Biochemist: The target is a methyltransferase C-terminal domain-containing protein from Mycobacteriales, possibly just one domain of it: IAGKPTERVEKVMRLEEAAGLHQVDGYLQLRPRTEAIRQELLRFLLQCRADGKRVVGYGAPGKGNTLLNYCGIRTDLLEYTVDRNPYKHGRFTPGTRIPIYQPERIAIDRPDVVVALPWNLETELTEQLGYIAEWGGQLVFPLPALHTAEIGSVRR

The starting design is a 65-residue minibinder: HYSEEETRQLVLEFKLIFFVFIQERPDKEVFLRRLREAIFEQYGEDILKRFVRELGEDLEDEANQ

In silico complex, binder last:
């Protein structure tokens, strides 16, 4: 046994202190990374709008709503989102007021871009939404850094 | 003492910090505890209480997908 849980916690705290993570300012130094996420996502969405692309979301999880509110993203940048939970259908994301519909709407509307709000589910969503490649749609994940998933290559 | 708008912005920032960095941490409970301590030390109990409540609501929403 390497040591007691308390001793292990103290060791981790000292390492984070050296990196500035324990102090309040140390945690606030993580802010530049969240600001970069906001800047990248807004830059991407503004470019989509300039290009006349239709952009929708997939999912309405709590962390997704946090990201949307932090970025100030509303319907001018994300037309709607979809969610499998029927309780959410016909409702709106809190704060940002983005309408929430059933997932089948994506196949009907054939949007150019789908932004995945439950970004922790990349493998599953890449499989489930691979069909958007049929019309050249992009599946975009905002985290850990903004990127487009490779879809359709396996199905071809 | 913080206005409602300032409080909302601070809490949004701390929640996003949690969601972004929790994936990089080997001990998620330790990270959350230290984040709570930092919020309390810098901003006080009222900001911390709101952060805890809103984070819990967000995590509950994720569990109900």
């Amino acid at each position: 046994i390497a040591g007691k849980p308390t001793e292990r916690v103290e060791k981790v705290m000292r390492l984070e202190e050296a990196a500035g993570l324990h102090q309040v300012d140390g945690y606030l130094q993580l802010r530049p990374r969240t600001e970069a996420i906001r800047q990248e996502l807004l830059r991407f969405l503004l470019q989509c709008r300039a290009d006349g692309k239709r952009v929708v979301g997939y999912g309405a999880p709590g962390k997704g709503n946090t990201l949307l509110n932090y970025c100030g993203i509303r319907t001018d940048l994300l037309e709607y989102t979809v969610d499998r939970n029927p309780y959410k259908h016909g409702r709106f994301t809190p704060g940002t007021r983005i309408p929430i519909y059933q997932p089948e709407r994506i196949a009907i509307d054939r949007p150019d871009v789908v932004v995945a709000l439950p970004w922790n589910l990349e493998t599953e969503l890449t499989e489930q939404l691979g069909y958007i490649a049929e019309w050249g749609g992009q599946l975009v994940f905002p985290l850990p850094a903004l990127h487009t998933a490779e879809i359709g290559s396996v199905r071809r | 003492h913080y206005s409602e708008e300032e409080t909302r912005q601070l809490v949004l920032e701390f929640k996003l910090i949690f969601f972004v960095f929790i994936q990089e941490r080997p001990d998620k409970e330790v990270f959350l505890r230290r984040l709570r301590e930092a919020i309390f030390e810098q901003y006080g109990e009222d900001i911390l209480k709101r952060f805890v409540r809103e984070l819990g609501e967000d995590l509950e929403d994720e569990a109900n997908q």

Where does it sit?

Structural biologist: Its first helix lies across a mostly helical site, where the target offers L30, T34, T66, L67 and Y70 to nonpolar side chains, with basic R31, R33 and K63 nearby. The binder's second helix lies near target Y27, and its third reaches target G62 and K63. All the structures here, and every gain, loss or tie, are computed rather than measured.

Biochemist: With that design as the template, what do binder mutations E13D, R33T and R34E do together?

Structural biologist: The modelled interaction stays about as strong. D13 keeps the salt bridge to target R31 but no longer reaches Y70. Binder position 33 has no steady contact either way, and E34 gives up the arginine's salt bridge to target E16 and hydrogen bond to H22. Those links may be dispensable. The template stays.

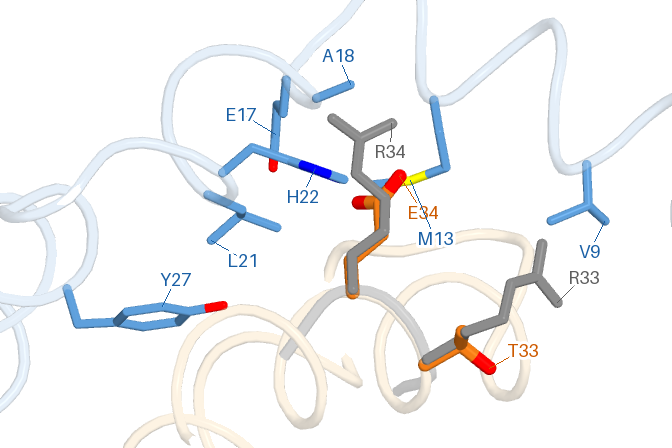
Binder R34E and R33T near target L21, H22 and Y27, with old side chains gray, new ones orange and target residues blue. Throughout, dashed lines are the polar contacts of just the one model drawn; the text follows the consensus of the predictions, so the two can differ.

Biochemist: And E62D, in the third helix?

Structural biologist: It is predicted to stabilize the complex. The glutamate rests against target K63, whereas the aspartate hydrogen-bonds to the backbone of target G62 and K63. The shorter side chain probably places its carboxylate better for backbone NH groups. This mutant becomes the template.

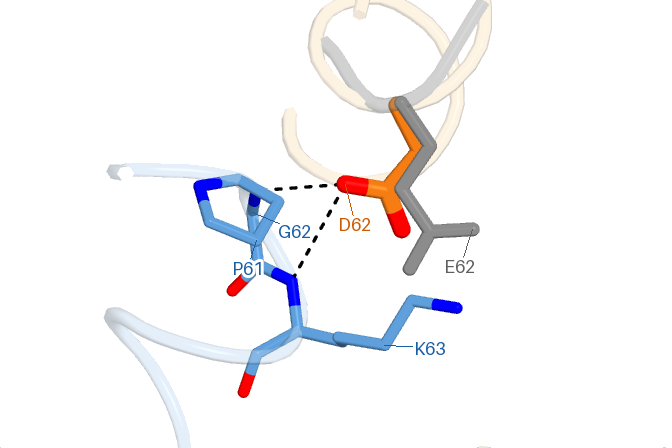
Binder E62D beside target P61, G62 and K63.

Biochemist: What about K15T, in the first helix?

Structural biologist: The modelled interaction gets weaker. K15 both touches target T66 and hydrogen-bonds to it. Threonine keeps only the touch, the pose shifts, and binder F19 leaves T66. Lysine's reach seems useful, so we keep it.

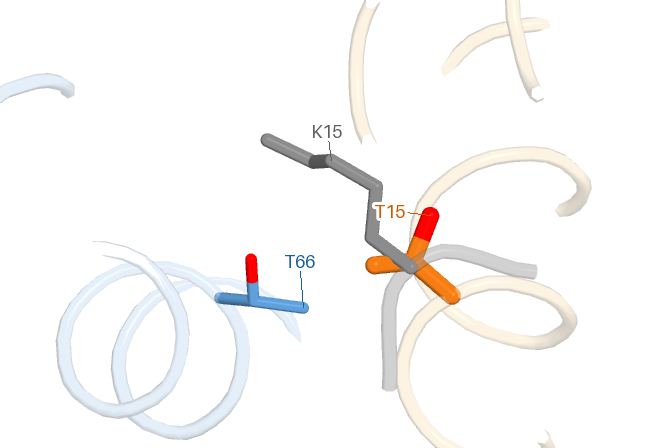
Binder K15T beside target T66.

Biochemist: Suppose D58N removes a charge from the third helix.

Structural biologist: Predicted stability is essentially unchanged. Although the pose shifts, asparagine, like aspartate, lies against target G62 and hydrogen-bonds to T66. That bond apparently needs no charge. The template keeps D58.

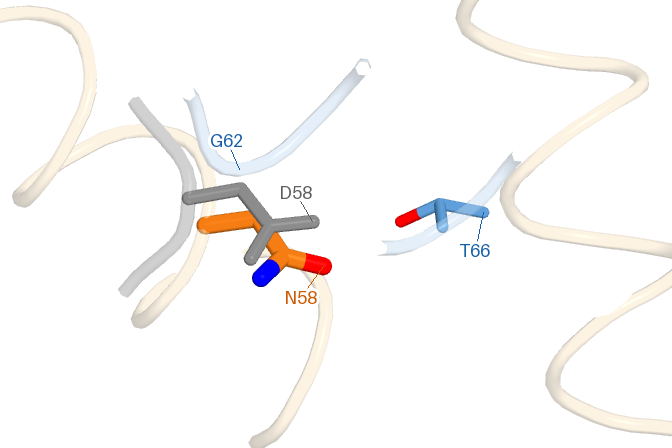
Binder D58N with target G62 and T66.

Biochemist: How does L12S fare?

Structural biologist: It is predicted to destabilize the complex. Binder L12 nestles against target T66, N69 and Y70, while serine only grazes them and the pose moves. A small polar group probably leaves that surface poorly covered, so leucine stays.

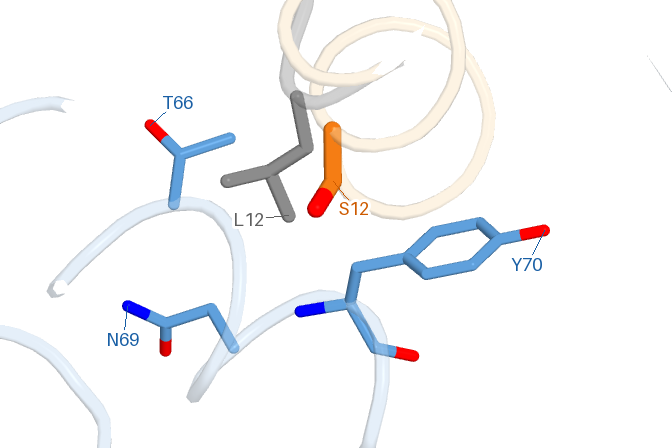
Binder L12S facing target T66, N69 and Y70.

Biochemist: And F19D, further along that helix?

Structural biologist: We get a weaker modelled interaction and retain F19. Its ring lies against target K63 and T66. Aspartate touches K63 and W119 but loses T66, and binder D62 loses its bond to the K63 backbone. Even beside a lysine, a negative charge seems a poor substitute for a broad nonpolar face.

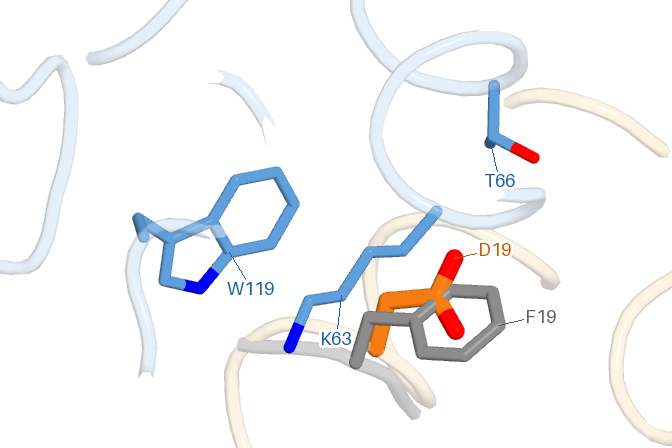
Binder F19D among target K63, T66 and W119.

Biochemist: What happens with E13Q, Q23K and F31T on the binder?

Structural biologist: Together they are predicted to stabilize the complex, and they become part of the template. Binder E13 has a salt bridge to target R31 but sits near the like-charged E35. In a shifted pose, neutral Q13 hydrogen-bonds to target T34, Y70 and both the side chain and backbone of R31. Binder K23 and T31 make no steady contacts. Trading repulsion for hydrogen bonds is a plausible explanation, but no mutant isolates E13Q.

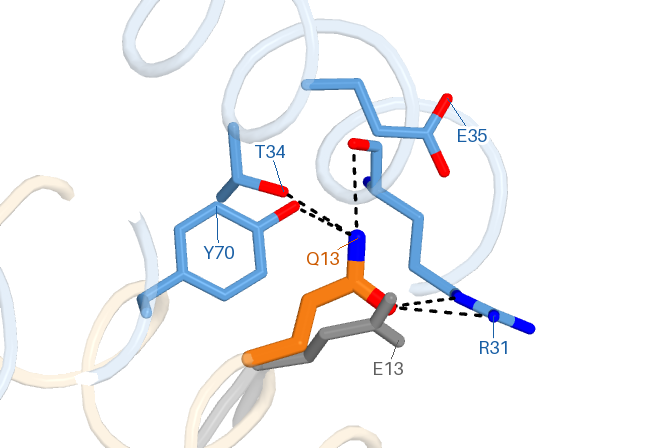
Binder E13Q among target R31, T34, E35 and Y70.

Biochemist: What about E5A, near the binder's N-terminus?

Structural biologist: The predicted effect is neutral. Neither residue has a steady target contact. Binder Q9 gains a hydrogen bond to the backbone of target Y70, without evident benefit, and the template stands.

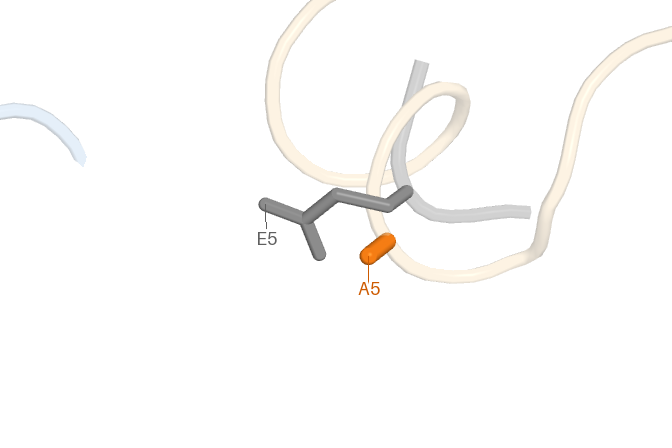
Binder E5A, with no target residue close enough to draw.

Biochemist: And R34Y, in the second helix?

Structural biologist: The modelled interaction holds about level. In this template, binder R34 merely leans on target L21, and tyrosine finds no steady partner. That contact seems to matter little. R34 stays.

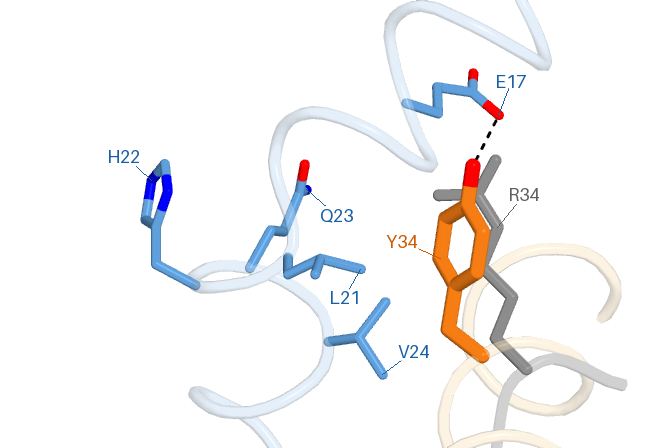
Binder R34Y near target L21, H22 and V24.

Biochemist: What if R34Y comes with L12K and I17V?

Structural biologist: The modelled interaction gets much weaker, so none is kept. Binder K12 loses the leucine's contact with target T66, and the smaller V17 holds L30 but loses R31. Y34 now touches target H22 and Y27. Since R34Y alone is neutral, I suspect the first-helix mutations, though I can't separate them.

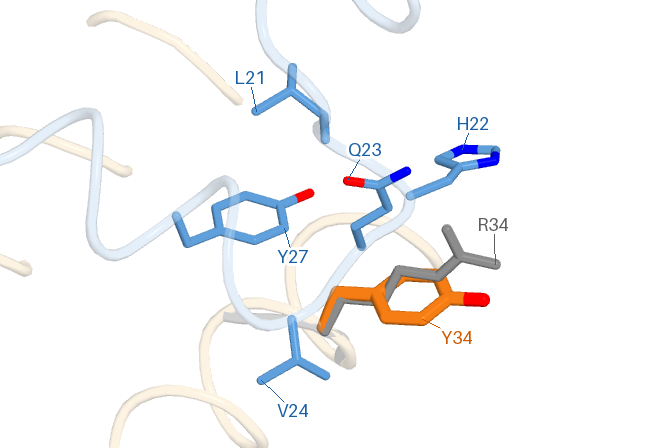
Binder R34Y near target H22 and Y27, with the old binder laid onto the new pose.

Biochemist: And R34Y with F14R and L35F?

Structural biologist: That combination is predicted to destabilize the complex greatly. Binder R14 hydrogen-bonds to target Y27, F35 settles against the same ring, and Y34 spreads over target V12, L15, E16, L21 and Y27. But the pose shifts: binder L16 and F19 lose target T66, and Q13 loses a hydrogen bond to R31. The new peripheral contacts may come at the expense of central ones. The template is unchanged.

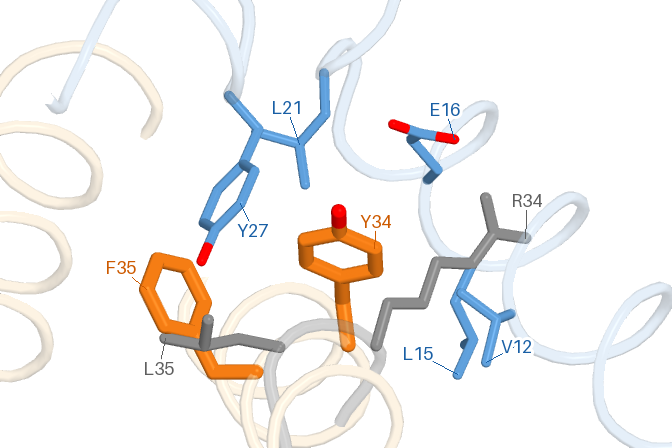
Binder R34Y and L35F near target L15, L21 and Y27, with the old binder laid onto the new pose.

Biochemist: What does E37S do?

Structural biologist: It leaves predicted stability about where it is. Neither side chain at binder position 37 engages the target steadily, so there seems little to lose. We keep E37.

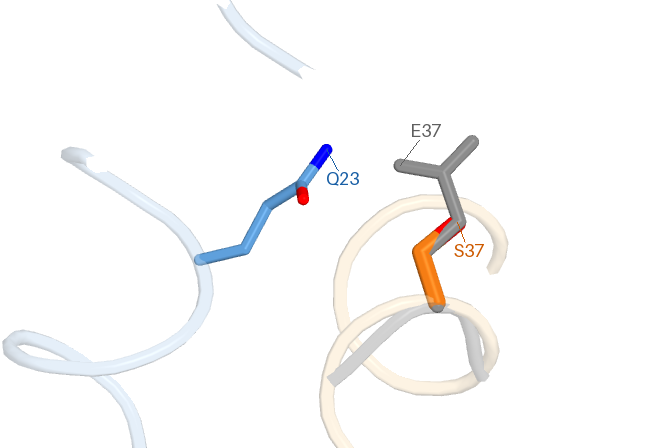
Binder E37S near target Q23.

Biochemist: How about L16G?

Structural biologist: A large destabilization is predicted. Binder L16 fits among target T34, T66, L67 and Y70, and with glycine the binder can't be placed reliably at all. Removing the side chain presumably empties that pocket, and glycine may also loosen the helix. Leucine remains.

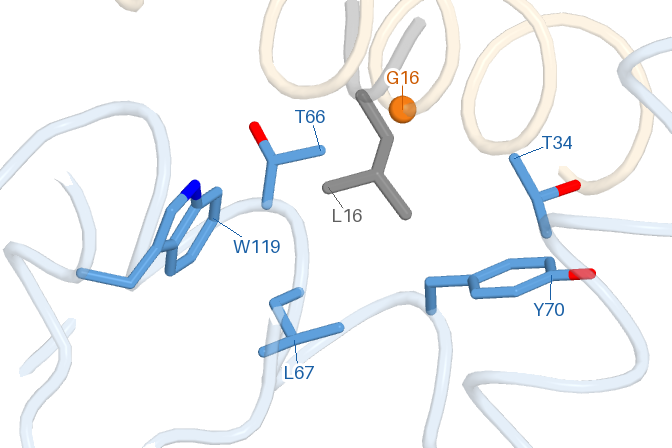
Binder L16G with target T34, T66, L67 and Y70.

Biochemist: What of L12E, F21L and Y43F together?

Structural biologist: The modelled interaction becomes far weaker. Binder E12 loses target T66, and L21 touches Y27 and L30 where the phenylalanine covers L30 and R33. Lacking a hydroxyl, binder F43 drops the hydrogen bond to target R31. Binder L16 also loses T66, and V20 loses L143. Any of the mutations could contribute, and none is adopted.

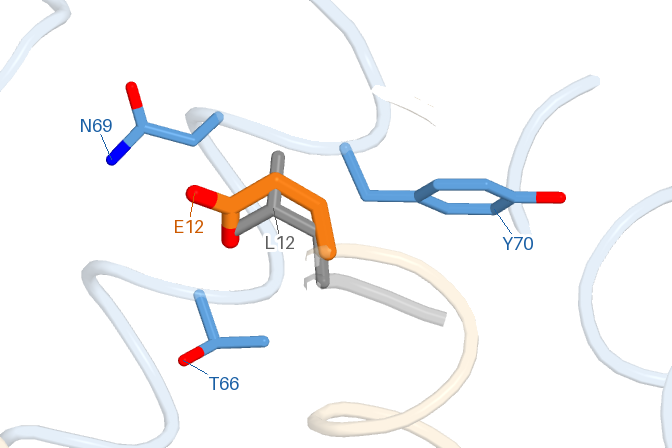
Binder L12E facing target T66, N69 and Y70.

Biochemist: And L12I with E37D and Y43D?

Structural biologist: These are predicted to destabilize the complex, so the template stands. Isoleucine is nonpolar, yet it too misses target T66, hinting that leucine's shape matters. Binder D43 only brushes target R31, losing the tyrosine's hydrogen bond, while D37 has no steady contact. The loss can't be assigned to one mutation.

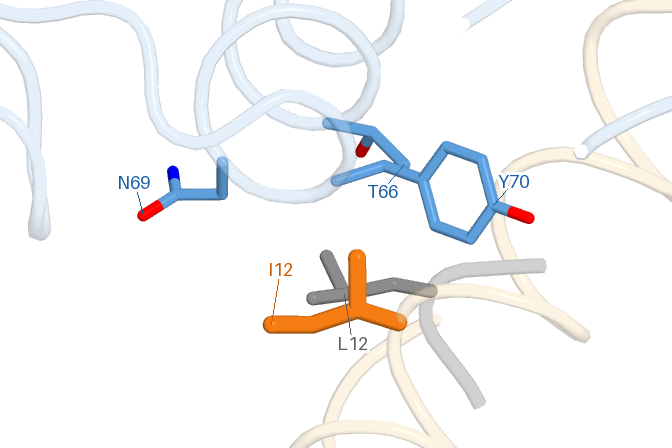
Binder L12I beside target T66, N69 and Y70.

Biochemist: What about Q13R, D58N and D62L?

Structural biologist: The modelled interaction weakens. Binder R13 gains a salt bridge to target E35, but gives up glutamine's hydrogen bonds and approaches the positive R31 and R38. Binder L62 cannot hydrogen-bond to the target G62 backbone, and N58 now loses its bond to T66. D58N alone is neutral on an earlier template, which points toward the other mutations. None is carried forward.

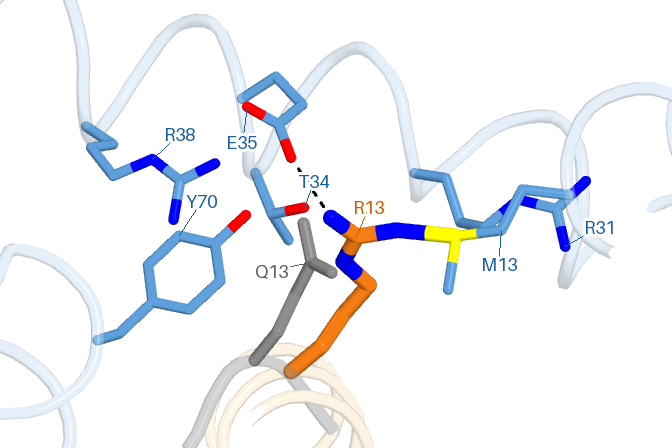
Binder Q13R among target R31, E35, R38 and Y70.

Biochemist: And E37A?

Structural biologist: No real change in stability is predicted. Like glutamate and serine, alanine makes no steady target contact here, and the template stays.

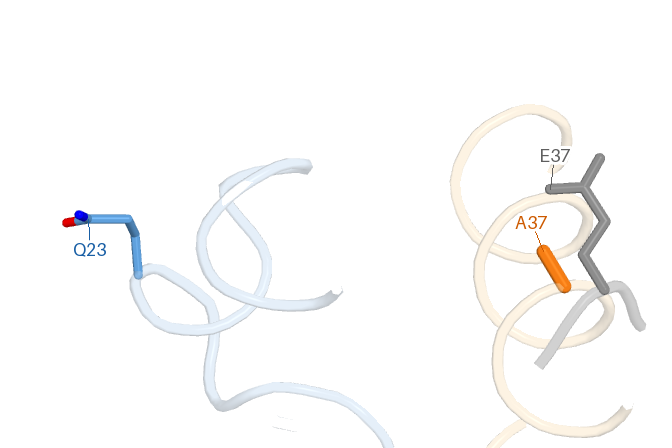
Binder E37A near target Q23.

Biochemist: Which design comes out best overall?

Structural biologist: The template carrying E13Q, Q23K, F31T and E62D, whose modelled interaction is stronger than the starting design's: HYSEEETRQLVLQFKLIFFVFIKERPDKEVTLRRLREAIFEQYGEDILKRFVRELGEDLEDDANQ

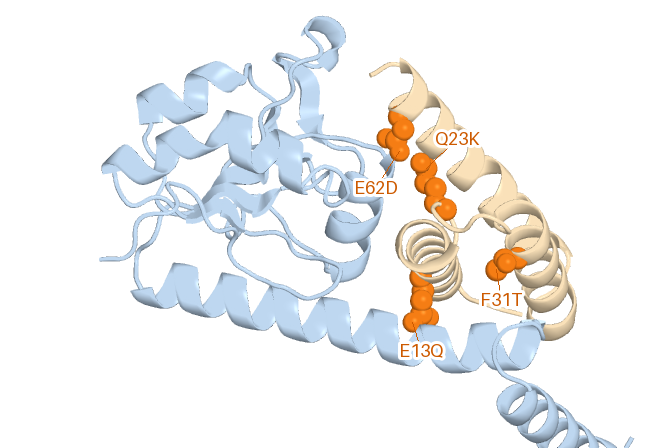
The whole final complex, with the target pale blue, the binder pale orange and side chains that differ from the start as orange spheres.

Biochemist: So what does this target want from a binder?

Structural biologist: The predictions favor a well-fitted nonpolar face on the first helix: L16 among target T34, T66, L67 and Y70, L12 against T66, N69 and Y70, and F19 over K63 and T66. Binder I17 and F21 cover target L30, and V20 meets L143, though none of these three is mutated alone.

Around that face, they favor polar groups of the right reach: lysine over threonine at binder position 15, aspartate at 62 for the target G62 backbone, and aspartate or asparagine at 58 for T66. Neutral Q13 appears to suit the mixed charges of target R31 and E35, and binder Y43 also bonds to R31, but the evidence for both comes from combined mutations.

Binder positions 5, 34 and 37 look tolerant. The predictions argue against shrinking the central nonpolar side chains, replacing them with charges, or adding contacts around target Y27 at the cost of the hold on T66.